The target was the sulfur carrier subunit of molybdopterin synthase from Acidobacteriota, a small protein of molybdenum cofactor biosynthesis. The site examined was a surface of strands and loops, bordered by a helix and the C-terminal tail.

Target sequence: MRVRVLCFGMLRDVLGAEFKLDLPSGSSVARVIERCEERAPQLSTMWPRIAVAVNQAYVSRETGLVDGDEVALLPPVSGGAVSIV

Starting nanobody (VHH): EVQLVESGGGLVQPGGSLRLSCAASGRTSSILSMAWFRQAPGQEREFVAGIILVVSIKLYADSVRGRFTNSRDNSKNTLYLQMNSLRAEDTAVYYCAAIVTERYSYGVDEDDYDYWGQGTLVTVSS

In silico complex, binder last:
């Protein structure tokens, strides 16, 4: 199956703003994170702090994916003076 | 080709409330994010509240979180800012802004914004 990954904030500069991943059928959000960690191992301590949205809804890493899903990776906003709600 | 018009500013006492409106017109289907910024006299313009439409997430400056609520009426292309528990330091010109070009920006940097309204004045004074 293939999903679209949307990268916000500093992740845009490291991974690119948007790309597609081919995943085994039945893969979860955790597999997407794993693939992104492999591409950017320098961010290994960041990944636990990243919120994830699938098709515009916040989800857990156990959430299953289907072909065509949009997976948004939402790091903390830098500077600390602004909050995501 | 996007026009933004703010309204709803005025004079209010501390602790009071106001609701700002920003009406968007033109090529509104191209809008990726909308936000409110404000500028007090002698200060840099600062981010207040935003919404990223592609993921339906909201952001707030910490100074307004819990007091201000950003919302959007898609059928009217209107962005609202409900401002409660107003303080003197909230006195500023409030600007509506829209991003149409920079995908997946959080929109906290004013330089990411392509279109701006003329502003509406909010004065919080006893």
């Amino acid at each position: 199956m293939r999903v679209r990954v949307l990268c916000f904030g500093m992740l845009r500069d490291v991974l690119g703003a948007e790309f597609k991943l081919d995943l085994p059928s039945g893969s979860s959000v955790a597999r997407v994170i794993e693939r992104c960690e492999e591409r950017a191992p320098q961010l290994s301590t960041m990944w636990p702090r990243i919120a994830v949205a699938v098709n515009q809804a916040y989800v857990s890493r156990e959430t299953g994916l289907v072909d065509g899903d949009e997976v948004a990776l939402l790091p903390p906003v830098s500077g600390g003076a602004v909050s995501i709600v | 080709e996007v026009q933004l018009v703010e309204s709803g500013g005025g004079l209010v006492q501390p602790g009071g409330s106001l609701r700002l409106s920003c009406a968007a017109s033109g090529r509104t289907s191209s809008i990726l994010s909308m936000a409110w910024f404000r500028q007090a006299p002698g200060q840099e313009r600062e981010f207040v509240a935003g919404i990223i439409l592609v993921v339906s997430i909201k952001l707030y400056a910490d100074s307004v979180r819990g007091r201000f609520t950003n919302s959007r009426d898609n059928s009217k292309n209107t962005l609202y800012l409900q401002m409660n528990s107003l303080r003197a330091e909230d006195t500023a010109v409030y600007y509506c802004a829209a991003i149409v070009t920079e995908r997946y920006s959080y929109g906290v940097d004013e330089d990411d914004y392509d279109y701006w309204g003329q502003g509406t004045l909010v004065t919080v004074s006893s």

All structures and binding outcomes described here were computational predictions, not experimental measurements. Residues were numbered sequentially along each chain rather than by an antibody scheme. Each candidate was compared with the parent sequence, the best design at that point, and all changes were made in the nanobody.

## Candidate 1

R103->G + Y106->M altered CDR3 of the starting design, which had no reliable binding pose and thus no assignable contacts. The pair was favored by the calculation and carried forward. M106 lay against target F8, L74, P75, V77 and I84, while G103 grazed F8. Flexible methionine probably suited this nonpolar patch, although the loss of the bulky arginine may also have contributed.

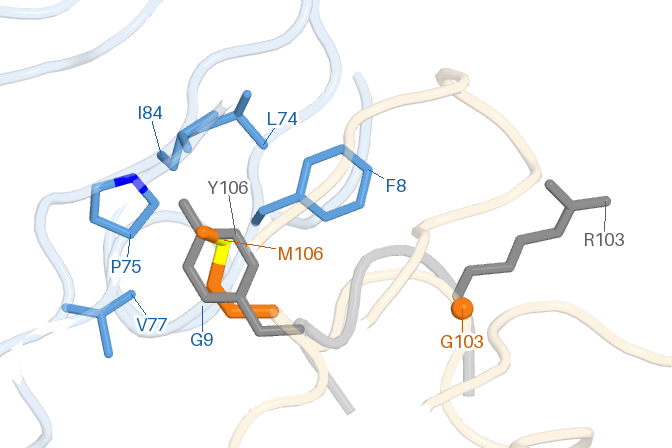
R103->G + Y106->M near target F8, L74, P75 and V77, with old side chains gray, new ones orange and target residues blue. These views use one predicted model apiece and draw its polar contacts as dashes; some don't hold up in repeat predictions, and the text doesn't count them.

## Candidate 2

L53->Y + V54->K fell in CDR2. L53 had brushed target Q56, and V54 had touched target F8 and formed a backbone hydrogen bond to Q56. Computed binding went up, and this candidate became the parent sequence. Neither new residue held a persistent contact, but binder I57 gained one with target Y58. The loop may have settled differently; the contacts did not otherwise explain the gain.

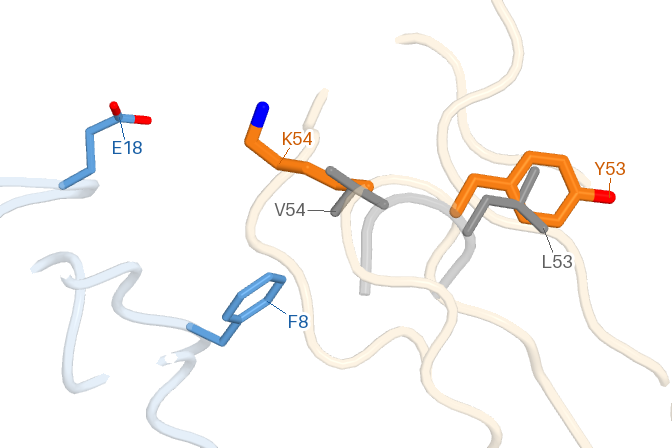
L53->Y + V54->K with target F8 and E18.

## Candidate 3

L59->G + Y104->I changed both loops. L59 had rested on target V82. Y104 had contacted target L6, F8, R12 and A17, hydrogen-bonded to E18 and paired backbone to backbone with G9. The candidate was predicted to bind far more weakly and was dropped. No reliable pose emerged, plausibly because glycine offered no side chain and isoleucine lacked tyrosine's ring and hydroxyl.

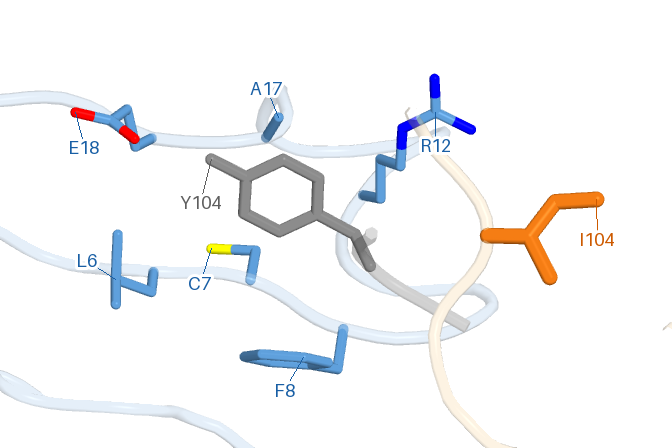
Y104->I, overlaid on the parent pose, with target L6, F8, R12 and E18.

## Candidate 4

G103->L + M106->Q replaced a light touch on target F8 and methionine's contacts with target F8, L74, P75 and V77. The calculation strongly disfavored the pair, so the parent sequence stood. The complex could not be placed with confidence. Glutamine's polar amide may have suited the nonpolar patch poorly, or leucine may have restricted a loop shape that glycine allowed.

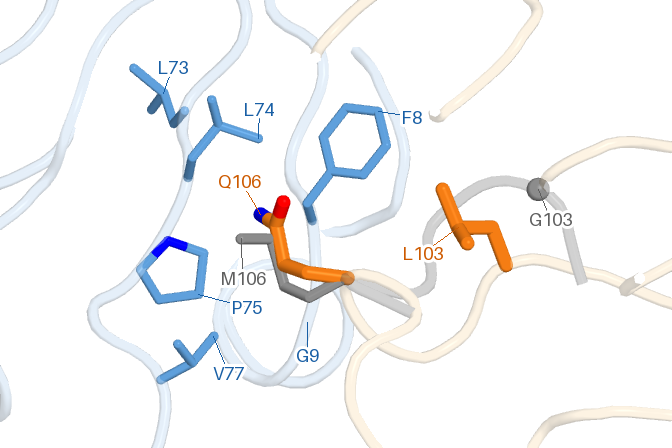
G103->L + M106->Q, overlaid on the parent pose, with target F8, L74, P75 and V77.

## Candidate 5

In L59->A + S105->Q, the leucine had met target V82 and the serine had only skimmed target F8. Computed binding fell sharply, and neither change was kept. The model found no dependable arrangement. Shortening leucine could have removed nonpolar support, while glutamine could have crowded the neighboring CDR3 residues.

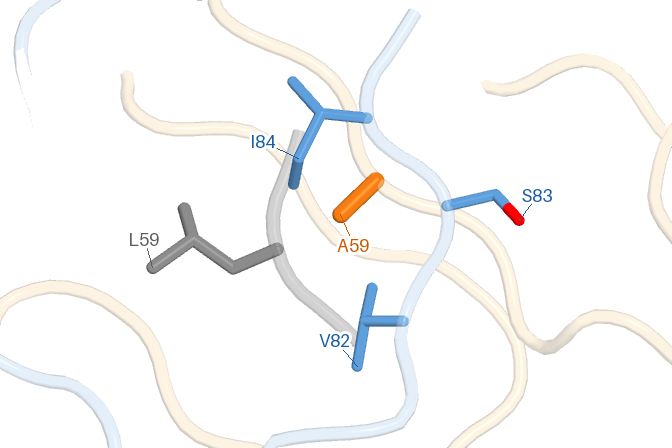
L59->A beside target V82, S83 and I84.

## Candidate 6

I57->T + L59->R + Y104->S involved I57, which had lain against target A53, Y58 and L74; L59, against V82; and Y104, spanning the target surface around F8 and E18. Much weaker binding was predicted, and the candidate was discarded. Its pose was uncertain. Each change put a more polar side chain at a largely nonpolar contact, so any could have been responsible.

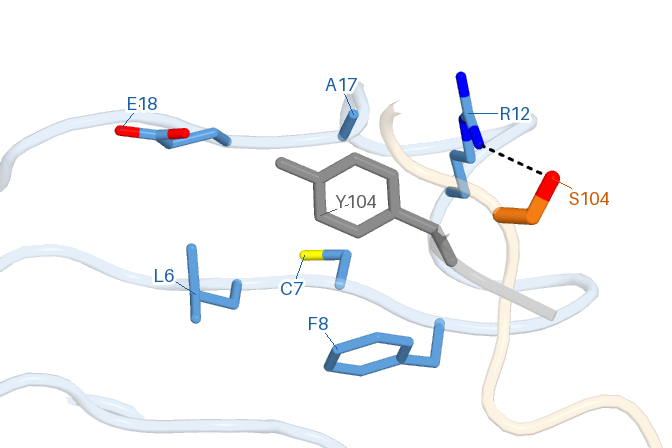
Y104->S among target L6, F8, R12, A17 and E18.

## Candidate 7

L32->Y + M106->Y changed a CDR1 residue without lasting target contact and the methionine lying on target F8, L74, P75 and V77. This combination was heavily disfavored by the calculation and set aside. As in the starting design, which also carried Y106, no convincing pose formed. The rigid ring may have fitted the patch badly, though Y32 could not be excluded as a cause.

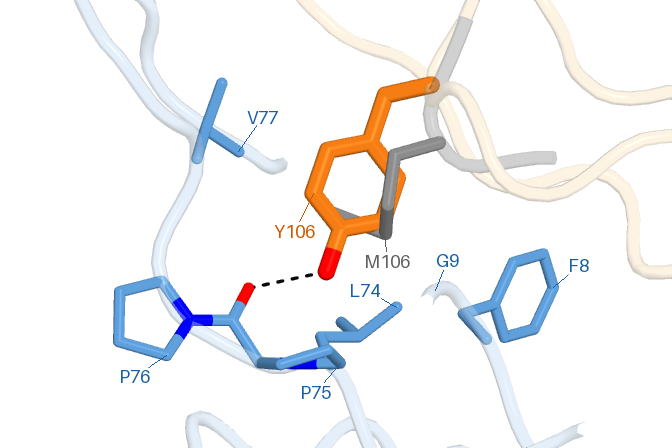
M106->Y near target F8, L74, P75 and V77.

## Candidate 8

L32->K + S33->N + V55->I combined CDR1 positions that had not engaged the target with a CDR2 valine touching target F8. The candidate was predicted to bind more tightly and became the parent sequence.

K32 and N33 made no stable contact, whereas I55 reached target A72 as well as F8. Binder I57 gained target A57, G103 formed a backbone hydrogen bond to target R12, and Y104 added packing against target E18, although binder E102 lost its salt bridge to R12. Isoleucine's extra carbon plausibly filled the space better, but its effect was not isolated.

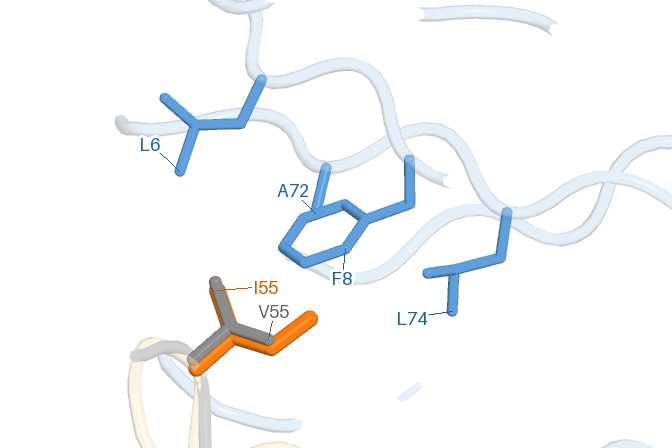
V55->I with target L6, F8, A72 and L74.

## Candidate 9

I55->N + Y104->N exchanged the isoleucine on target F8 and A72 and the tyrosine that contacted target F8, R12, A17 and E18. Computed binding went down steeply, and the pair was rejected. N55 lay against target Q56 instead. N104 kept F8 and the G9 backbone pairing and hydrogen-bonded to the target backbone at C7 and A17, but lost R12 and E18. The new polar bonds apparently did not make up for the lost contact surface.

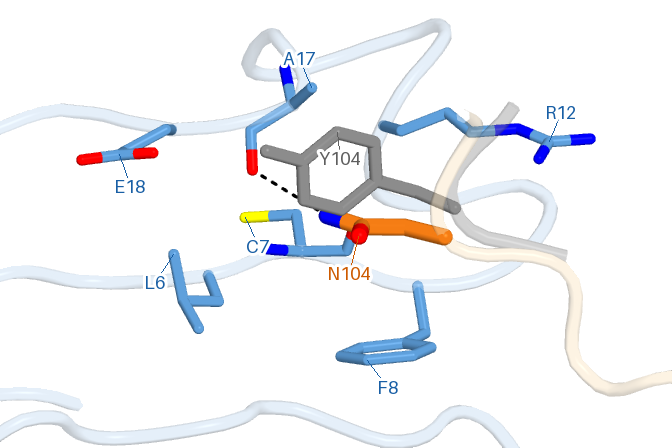
Y104->N with target C7, F8, R12, A17 and E18.

## Candidate 10

I55->Q + Y104->F altered the same contact with target F8 and A72 and removed the hydroxyl from the tyrosine bonded to target E18. The candidate was predicted to bind more weakly and was not retained.

Q55 made no lasting contact. F104 touched target L6, F8 and A17 and kept the G9 pairing, but lost R12 and E18. Binder Y53 gained target L6, F8 and Q56, while binder I57 lost target A53 and A57. The decline was smaller than for candidate 9, perhaps because the ring remained.

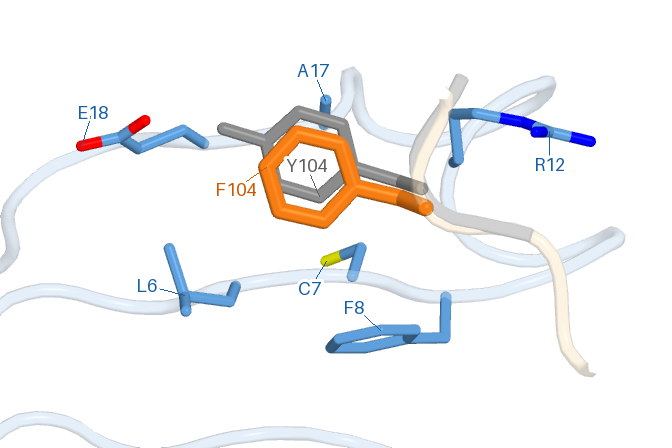
Y104->F with target L6, F8, A17 and E18.

## Candidate 11

S56->T + I57->T + K58->W rewrote a stretch of CDR2. S56 had touched target Q56, I57 had covered target A53, A57 and Y58, and K58 had made a backbone hydrogen bond to Y58. The calculation strongly disfavored the set, leaving the parent sequence in place.

T56 hydrogen-bonded to target Q56, T57 only grazed target L74 and I84, and W58 paired with the backbone of target V85. CDR3 also lost contacts, including that of M106 with target F8, suggesting that the disturbance spread across the interface.

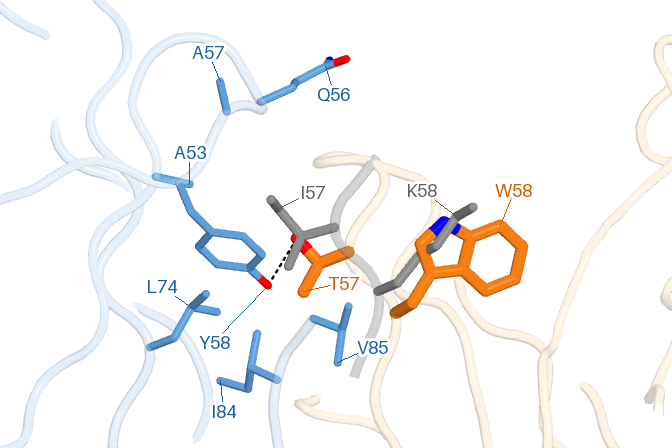
I57->T + K58->W with target A53, A57, Y58 and V85.

## Candidate 12

I57->R + Y104->N + M106->Y replaced residues that had met the target at A53, A57 and Y58; at F8, R12, A17 and E18; and at F8, L74 and P75, respectively. Computed binding dropped greatly, and the changes were abandoned. No trustworthy pose remained. A charge at a nonpolar contact, a lost ring and a bulkier residue at 106 were all possible causes.

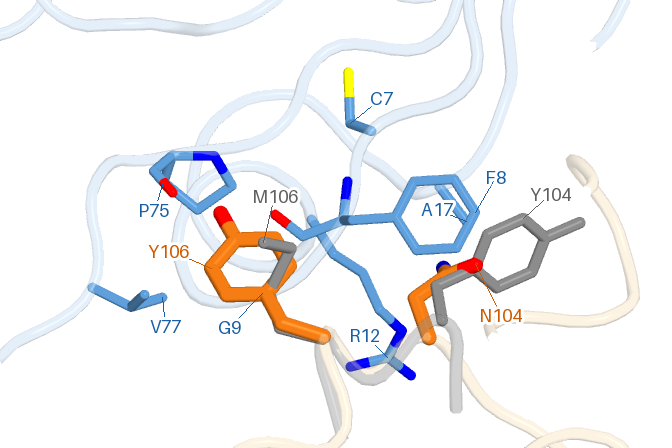
Y104->N + M106->Y, overlaid on the parent pose, with target F8, R12, A17 and P75.

## Candidate 13

Y104->G + M106->F + D109->E changed the CDR3 tyrosine and methionine that both touched target F8, plus an aspartate with no regular contact. Far weaker binding was predicted, so none was adopted. The nanobody had no well-defined placement. An aromatic ring at 106 seemingly could not compensate for removing the side chain at 104, and may itself have fitted poorly.

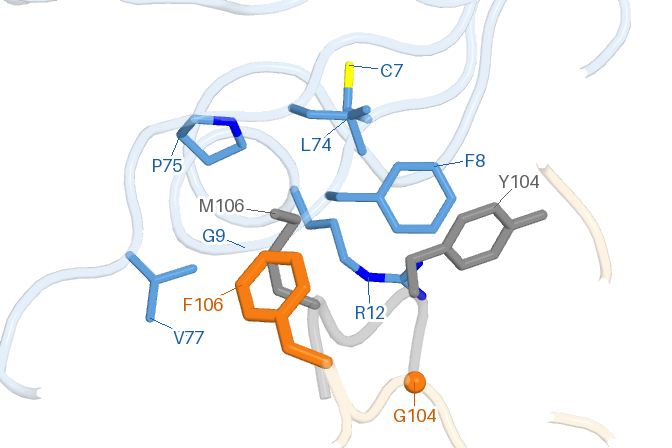
Y104->G + M106->F with target F8, R12, L74 and P75.

## Candidate 14

Y104->M + M106->G affected the tyrosine's contacts from target F8 to E18 and the methionine's with target F8, L74 and P75. The pair was strongly disfavored by the calculation and not kept. The pose became unreliable, probably because methionine could not reproduce tyrosine's flat face and hydroxyl, and glycine left the nonpolar patch uncovered.

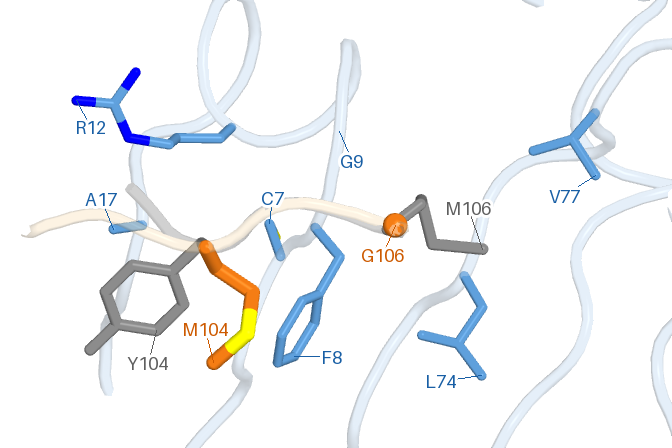
Y104->M + M106->G, overlaid on the parent pose, with target F8, R12, A17 and L74.

## Candidate 15

I55->N + I57->V + Y104->M altered the isoleucines on target F8 and A72 and on target A53, A57 and Y58, along with the tyrosine bonded to target E18. Computed binding went far down, and the parent sequence was retained. No credible complex was obtained. Preserving M106 was not enough, presumably because both loops had lost nonpolar bulk.

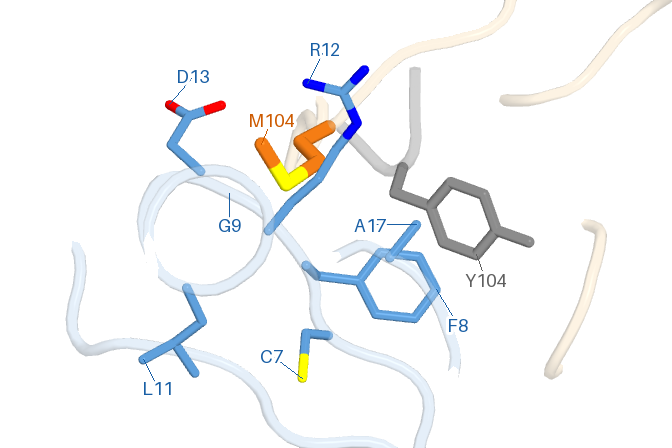
Y104->M, overlaid on the parent pose, with target F8, G9, R12 and A17.

## Candidate 16

I57->G + K58->N removed the side chain covering target A53, A57 and Y58 and replaced the lysine whose backbone bonded to Y58. The candidate was predicted to bind much more weakly and was rejected. G57 merely brushed target Y58, and N58 lightly touched target Y58 and S83 through V85. Binder I55, S56 and Y104 also lost contacts, consistent with I57 having helped to seat the loops.

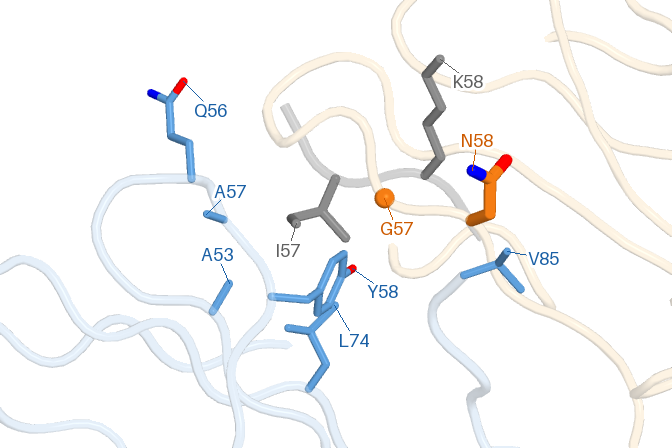
I57->G + K58->N with target A53, A57, Y58 and V85.

## Resulting design and target preferences

Candidate 8 was the best design overall, with a confidently modelled interface and much tighter predicted binding than the start. It carried L32->K + S33->N + L53->Y + V54->K + V55->I + R103->G + Y106->M.

Final sequence: EVQLVESGGGLVQPGGSLRLSCAASGRTSSIKNMAWFRQAPGQEREFVAGIIYKISIKLYADSVRGRFTNSRDNSKNTLYLQMNSLRAEDTAVYYCAAIVTEGYSMGVDEDDYDYWGQGTLVTVSS

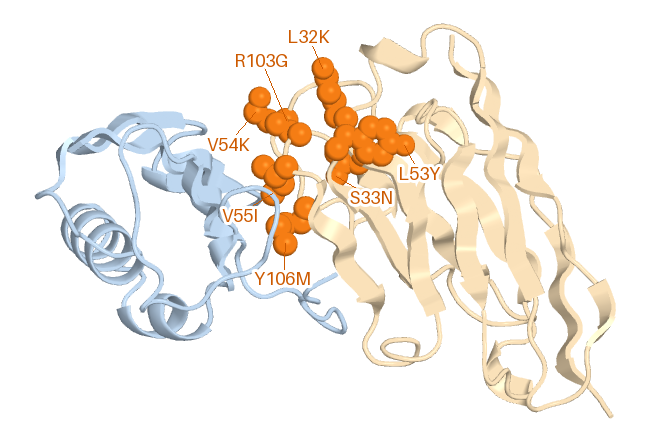
The final complex, with the target pale blue, the binder pale orange and side chains differing from the start as orange spheres.

The predictions favored surrounding target F8 with the nonpolar side chains of binder I52, I55, Y104 and M106. Position 104 fared best as tyrosine, whose ring supplied a broad surface and whose hydroxyl could bond to target E18. Flexible methionine suited position 106, by target L74 and P75. Isoleucine suited position 55, by target A72, and position 57, by target A53, A57 and Y58.

Backbone hydrogen bonds joined binder K58, G103 and Y104 to target Y58, R12 and G9, respectively, and binder S56 rested on target Q56. Binder V108 and framework residues Y60 and D62 touched target V77, V85 and A81, respectively, but were never varied.

Because changes always came in groups, preferences at single positions remained inferences. With that limit, the predictions favored keeping G103 and L59, and avoiding polar residues at 55, smaller or polar residues at 57, any replacement of Y104, and aromatic, polar or absent side chains at 106.